An arginine on a loop of formylmethanofuran dehydrogenase from Methanomicrobia lies in the middle of the site considered here, between a strand and a short helix. The binder is a nanobody, numbered sequentially rather than by an antibody scheme. Every structure and outcome here is computed, and none is measured.

Target: MAGDEMRIVTFRDIFQSEAQEMGRYSQEYQDLSAVVRLDQLDMKRLGLKDGQRVAVEGDSGTVVVTARTSDESPHPGVALMPNSPWSNRLVPEETDESRIPEFKNLKGRIVATEEKVKPISELLEELKG

Starting nanobody: EVQLVESGGGLVQPGGSLRLSCAASGRTSSIGTMAWFRQAPGQEREFVAGIVLVIGYLLYADSVRGRFTNSRDNSKNTLYLQMNSLRAEDTAVYYCAATREPYISSRSLQKAELYWGQGTLVTVSS

Modelled complex:
Amino acid sequence: MAGDEMRIVTFRDIFQSEAQEMGRYSQEYQDLSAVVRLDQLDMKRLGLKDGQRVAVEGDSGTVVVTARTSDESPHPGVALMPNSPWSNRLVPEETDESRIPEFKNLKGRIVATEEKVKPISELLEELKG
Amino acid sequence: EVQLVESGGGLVQPGGSLRLSCAASGRTSSIGTMAWFRQAPGQEREFVAGIVLVIGYLLYADSVRGRFTNSRDNSKNTLYLQMNSLRAEDTAVYYCAATREPYISSRSLQKAELYWGQGTLVTVSS
Repeated sequence: MAGDEMRIVTFRDIFQSEAQEMGRYSQEYQDLSAVVRLDQLDMKRLGLKDGQRVAVEGDSGTVVVTARTSDESPHPGVALMPNSPWSNRLVPEETDESRIPEFKNLKGRIVATEEKVKPISELLEELKG
Repeated sequence: EVQLVESGGGLVQPGGSLRLSCAASGRTSSIGTMAWFRQAPGQEREFVAGIVLVIGYLLYADSVRGRFTNSRDNSKNTLYLQMNSLRAEDTAVYYCAATREPYISSRSLQKAELYWGQGTLVTVSS
């Protein structure tokens, strides 16, 4: 076990929402959504490079996304993911939607993978499963 | 509902410093991002600085980076903007803004639906 669990915080991206409205099955929407932004120190510690595919392994599920380096403000120990069908794979099933945390304050492990990022159609079918 | 009240504006000479405050009240536990915007006469309102509250993630416009510092006092629900090395082009009405969601991009934050304060005037003049 890598032993390095990270806090995962989700965020709002208006350009991602605009891409979704124009074509939620598009590569543009996927490129904006299926990402995890990591602090430079965490990228180095985990041996990851910008653009590398990673598995984000949480208690409720695992999702493959592209790792991107954050460089605006430090956030060691915290991984940032856009709200999306990909990040929702990490969210526990909810029976009371009024209880969903505003930030979806999750935990998970991040590891390099050879797996592909699943297209949205496949991801949504698995949630219905 | 969130209410935002700015204070600390005034007249200052070029090269001087000023500290703005934004006191948030109401449903403040639901705020994810706070920001400062400014509007000079005859210009559109522009982003100045922001902070994602849960993690302290800081955003700055290029025109103020290195001169302005965002910070907050969690115990008072107050956002501060420390403005140093002020220039005439910094003259504007400064607005505090807030929204529920975390925004880690100034471009997205500029398009977000925001709660606004009433503004505080900063004049940089000799």

The nanobody's CDR3 runs along that arginine, Arg12, and the target's Phe11, Ile14 and Phe15, while CDR2 lies near the target's Glu72, Ser73 and His75. Each round changes the working design, the best so far, and is compared with it.

Q: What do L59M in CDR2 and S108L in CDR3 do to the starting design?

A: The variant ranks far lower, with no reliable binding pose. The binder's Leu59 rests against the target's Glu72, and its Ser108 hydrogen-bonds to the backbone of the target's Ile14. Leucine has no hydroxyl to make that bond, though either change could be responsible.

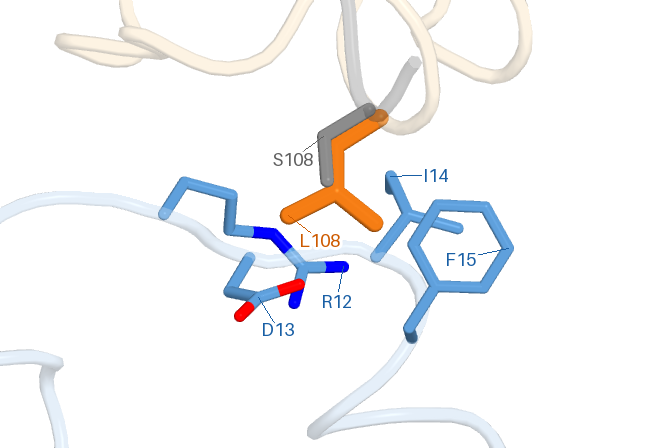
S108L, overlaid on the earlier pose near Ile14 and Phe15, with the old side chain gray, the new one orange and target residues blue. In every panel, a dashed line is a polar contact in that particular model; some don't hold up in repeat predictions, and the text doesn't count them.

Q: How does S30I in CDR1 fare together with E101H in CDR3?

A: Predicted affinity falls sharply, and the pose becomes uncertain. The binder's Ser30 has no steady contact, while its Glu101 lies against the target's Arg12. Histidine removes a negative charge near the target's Glu102, but also gives up the attraction to Arg12, which may matter more.

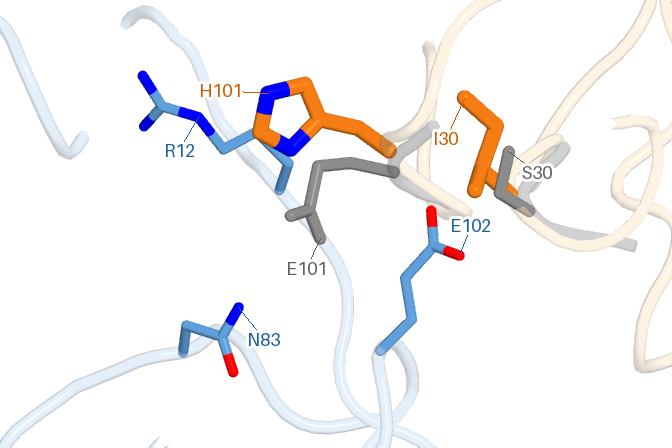
E101H and S30I, overlaid on the earlier pose with the target's Arg12, Asn83 and Glu102.

Q: What follows from Y103F alone, in CDR3?

A: This is a much poorer predicted binder, which cannot be placed with confidence. The binder's Tyr103 lies against the target's Arg12 and Ile14. Phenylalanine keeps the ring, so the hydroxyl appears important, although the contacts do not show why.

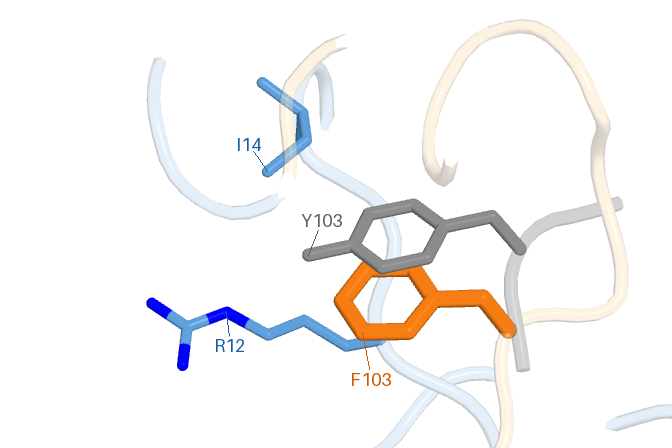
Y103F beside the target's Arg12 and Ile14.

Q: What happens with P102N and S108Y, both in CDR3?

A: The modelled interaction gets far weaker, and no clear pose emerges. The binder's Pro102 touches the target's Phe11 and Phe103 and forms a backbone hydrogen bond with Arg12. Polar asparagine may suit those rings poorly, or tyrosine may be too large for the serine's place against Ile14.

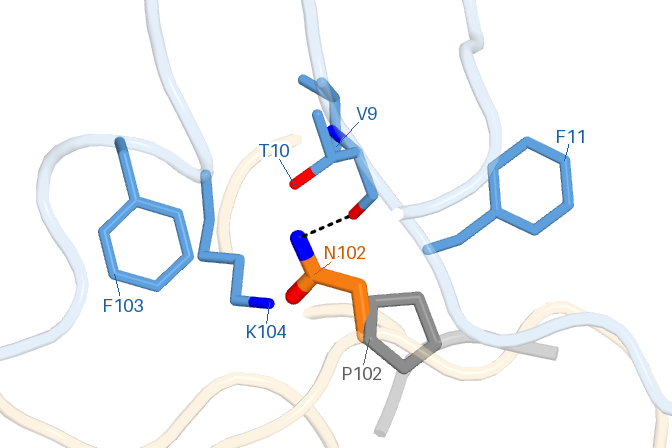
P102N near the target's Phe11 and Phe103.

Q: Where does S30N with the CDR3 change I104R rank?

A: It ranks far lower and has no dependable pose. The binder's Ile104 sits on the target's Phe11 and Leu80. Putting a charge on this hydrophobic patch is a likelier cause than altering Ser30, which makes no steady contact.

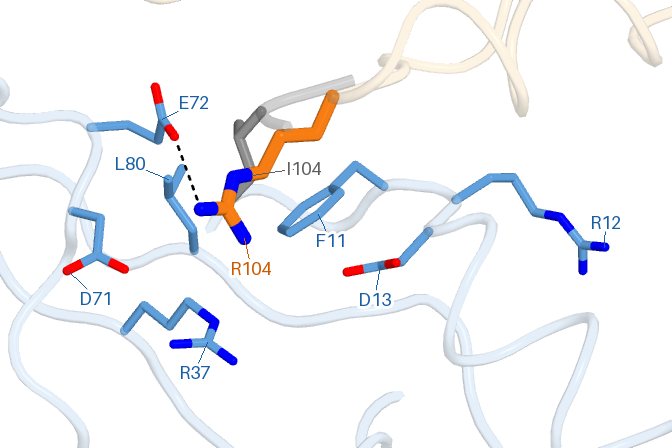
I104R near the target's Phe11, Arg37 and Leu80.

Q: How do I104Y and K111I, both in CDR3, perform?

A: Predicted affinity falls steeply, leaving the placement in doubt. The binder's Lys111 lies along the target's Ile14 and Phe15 and forms a salt bridge with Glu18. Isoleucine cannot keep that bridge, and tyrosine may also crowd Phe11 and Leu80.

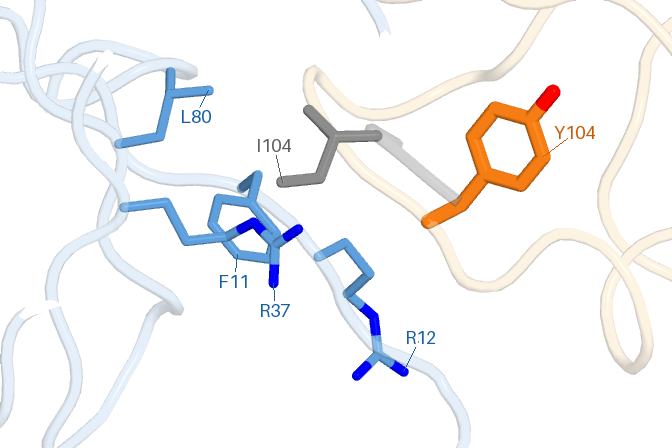
I104Y, overlaid on the earlier pose near the target's Phe11 and Leu80.

Q: What comes of V54E in CDR2 with K111R?

A: The variant ranks higher and becomes the working design. The binder's Val54 touched the target's Phe103, whereas Glu54 forms a salt bridge with Arg7. Arg111 keeps the lysine's contacts with Ile14, Phe15 and Glu18. Elsewhere, the binder's Ile55 loses its contact with Val78, and its Glu101 is no longer close to the target's Glu102. The new bridge is a plausible source of the gain, but neither change is tested alone.

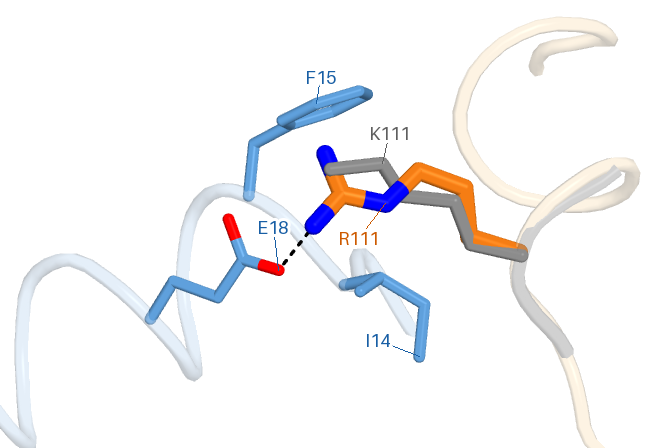
K111R beside the target's Ile14, Phe15 and Glu18.

Q: With Glu54 and Arg111 in place, what do I104L and R111P do?

A: The modelled interaction gets much weaker, without a trustworthy pose. Proline removes the bridge to the target's Glu18 and restricts the binder's backbone. Leucine stays hydrophobic but branches differently from isoleucine, which could also alter the fit on Phe11 and Leu80.

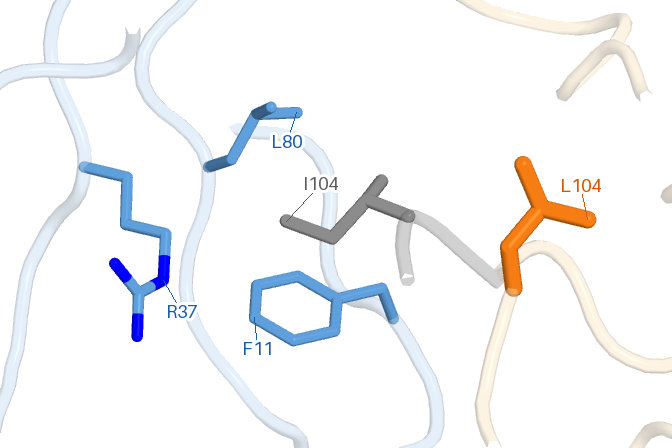
I104L, overlaid on the earlier pose near the target's Phe11 and Leu80.

Q: How does I104W fare by itself?

A: It is a far poorer predicted binder, with no settled pose. Here the loss belongs to position 104 alone. Tryptophan is hydrophobic too, so its bulk probably exceeds the room that isoleucine fills at the target's Phe11 and Leu80.

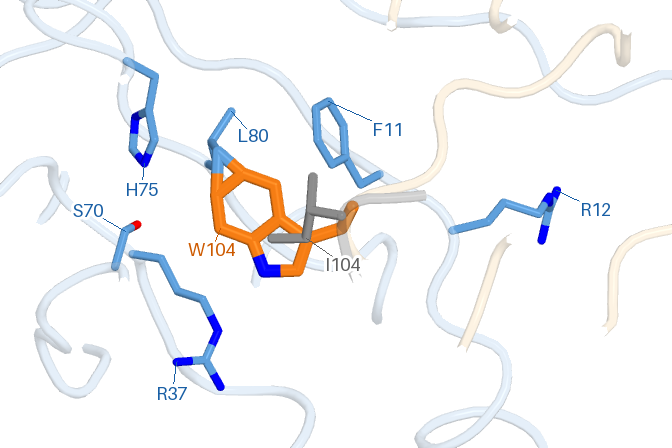
I104W among the target's Phe11, Arg37, His75 and Leu80.

Q: What is the effect of S108K with R111H?

A: The pair ranks far lower, and the pose is unreliable. Lysine replaces the small hydroxyl that bonds to the target's Ile14 backbone, while histidine is shorter than arginine and mostly uncharged, a poor partner for Glu18. Both contacts with this helix are probably disturbed.

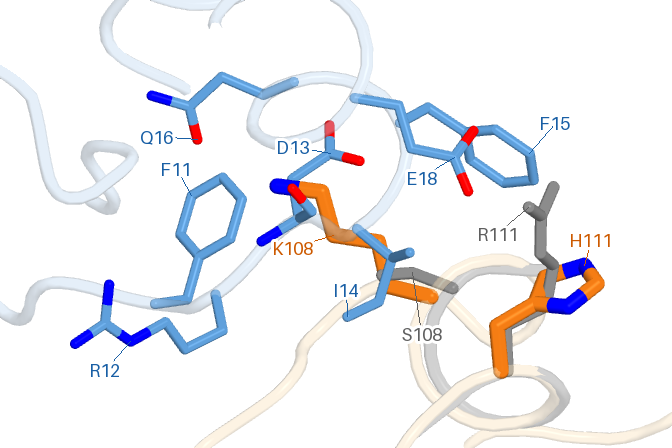
S108K and R111H, overlaid on the earlier pose along the target's Ile14, Phe15 and Glu18.

Q: And L59F combined with I104V?

A: Predicted affinity falls a long way. The binder's Phe59 still touches the target's Glu72, but the shorter Val104 keeps Phe11 and no longer reaches Leu80. The binder's Arg111 also loses Phe15, while its Ile55 regains Val78. An underfilled hydrophobic patch may explain the drop, though Phe59 could contribute.

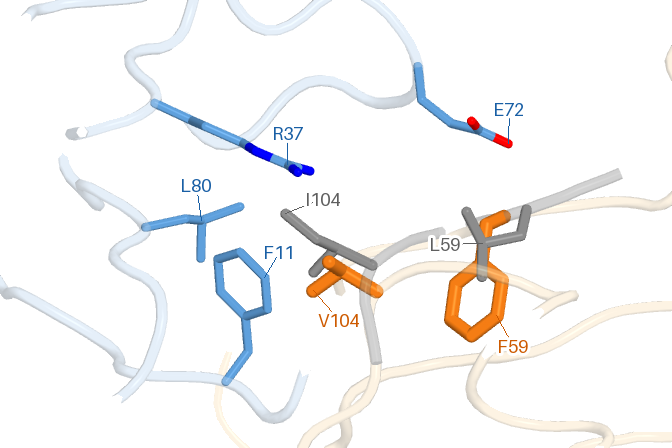
I104V and L59F with the target's Phe11, Glu72 and Leu80.

Q: What does P102Y do on its own?

A: The modelled interaction gets stronger, and Tyr102 joins the working design. It keeps the proline's contact with the target's Phe11 and the backbone bond with Arg12, and also reaches Val9 and Lys104. The wider coverage seems to outweigh a lost backbone hydrogen bond between the binder's Tyr60 and the target's Glu72.

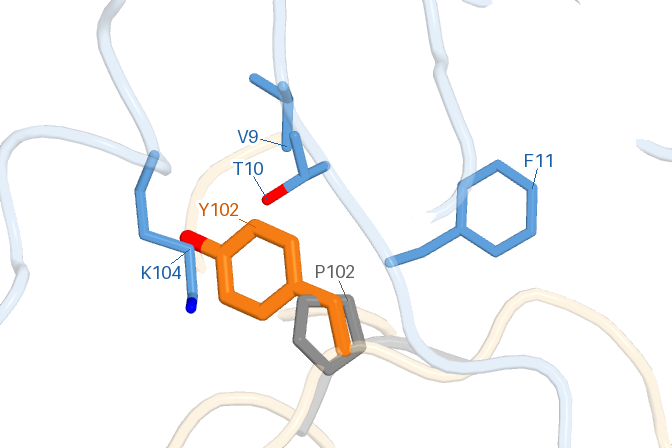
P102Y near the target's Val9, Phe11 and Lys104.

Q: How does E101W fare alongside S108K?

A: The result is a much poorer predicted binder whose placement is uncertain. Tryptophan removes the negative charge beside the target's Arg12, and lysine again displaces the serine that bonds to Ile14. Either could account for the fall.

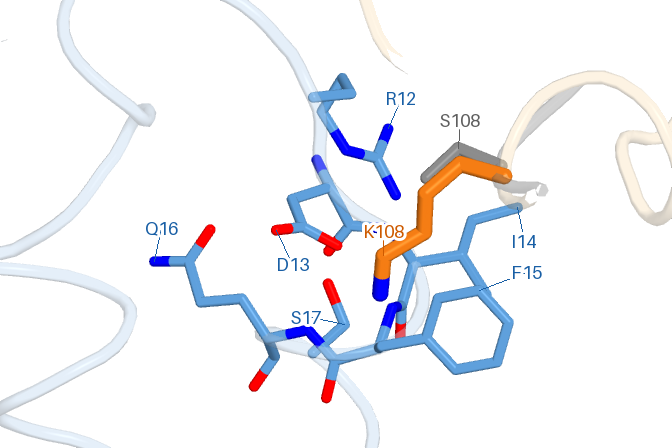
S108K, overlaid on the earlier pose near the target's Asp13, Ile14 and Phe15.

Q: What about R100Q and I104D, both in CDR3?

A: They rank far lower, with no convincing pose. The binder's Arg100 only grazes the target's Lys104, so little direct contact is at stake there. Aspartate at binder position 104, short and charged against Phe11 and Leu80, is the more probable cause.

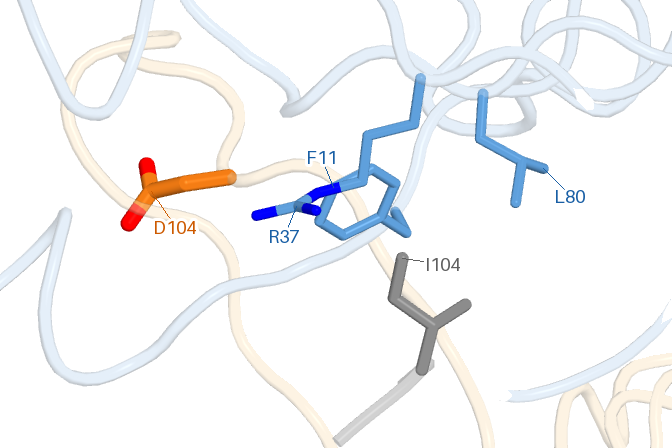
I104D near the target's Phe11, Arg37 and Leu80.

Q: What results from I55V in CDR2 with Y102P?

A: Predicted affinity falls. The binder's Ile55 only brushes the target, whereas Val55 sits against Val9, His75 and Val78, and Glu54 gains Val9. Proline, however, gives up the tyrosine's contacts with the target's Val9 and Lys104. That reverses an earlier gain, and Val55 does not make up for it.

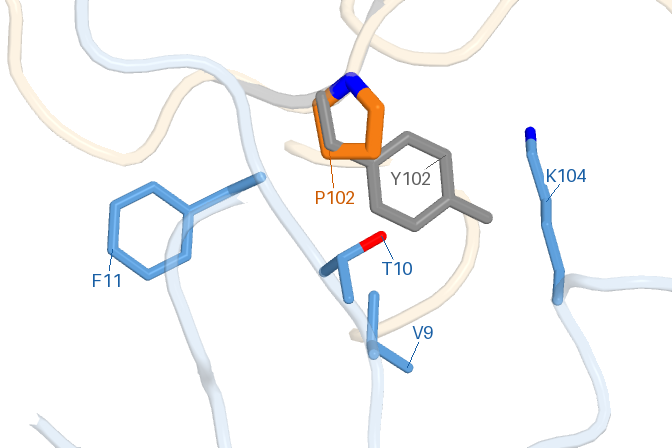
Y102P near the target's Val9, Phe11 and Lys104.

Q: How do I55L and the CDR3 change A112Y compare with the working design?

A: The modelled interaction gets far weaker, and the pose is in doubt. The binder's Ile55 skims the target's Arg7, Val9, Val78 and Leu80, and its Ala112 has no steady contact. These light contacts do not explain so large a loss.

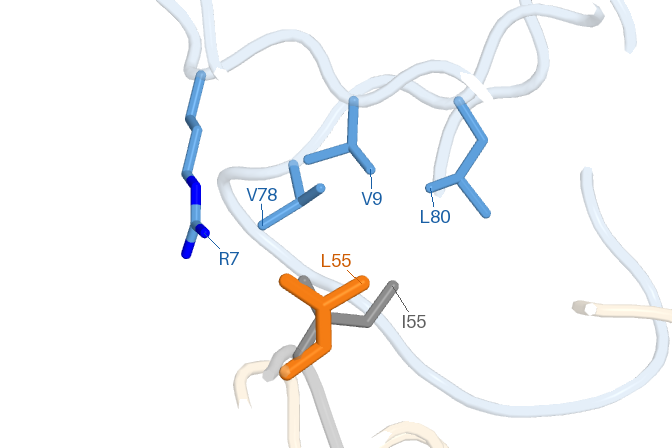
I55L near the target's Arg7, Val9, Val78 and Leu80.

Q: What do Y102V and S105D, both in CDR3, bring?

A: The variant is a better predicted binder and becomes the working design. Val102 keeps the target's Phe11 and the backbone bond with Arg12 but gives up Val9 and Lys104. Ser105 had no steady contact, and Asp105 sits near the target's like-charged Asp13. The binder's Ile55 gains Val78, while its Tyr103 loses Ile14 and its Arg111 loses Phe15. The contacts do not explain the gain, and neither change can be credited alone.

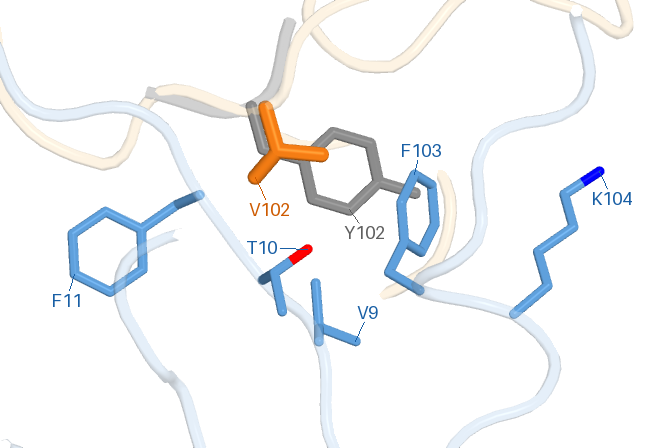
Y102V near the target's Val9, Phe11 and Lys104.

This last design is the best overall. It carries V54E, P102V, S105D and K111R, ranks far higher than the start, and has a confidently predicted interface.

Final nanobody: EVQLVESGGGLVQPGGSLRLSCAASGRTSSIGTMAWFRQAPGQEREFVAGIVLEIGYLLYADSVRGRFTNSRDNSKNTLYLQMNSLRAEDTAVYYCAATREVYIDSRSLQRAELYWGQGTLVTVSS

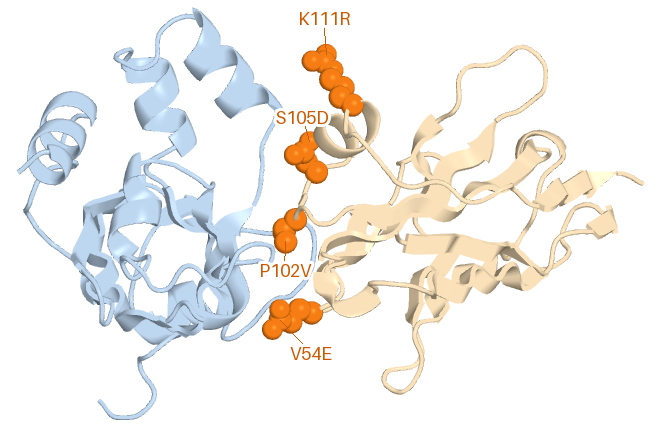
The final complex, with the target pale blue, the binder pale orange and the side chains that differ from the start as orange spheres.

The predictions favor a binder whose CDR3 fits closely around the target's Phe11 and Arg12. Isoleucine suits binder position 104, spanning Phe11 and Leu80, and every variant replacing it ranks far lower. Position 103 favors tyrosine over phenylalanine. Position 102 keeps its backbone bond to Arg12 with proline, tyrosine or valine; tyrosine outranks proline, and valine ranks highest in company with Asp105. A small hydroxyl at 108 appears to suit the Ile14 backbone, although its replacements all come with other changes.

Around this core, the predictions favor complementary charges: the binder's Glu54 with the target's Arg7, Glu101 with Arg12, Arg65 with Glu72, and arginine or lysine at 111 with Glu18. In CDR2, the binder's Tyr57, Leu58 and Leu59 hold the surface around the target's Glu72 and Ser73. The changes to avoid, on this computed evidence, are bulk or charge at binder position 104, larger side chains at 108, removal of the Tyr103 hydroxyl, and loss of the charges at 101 and 111.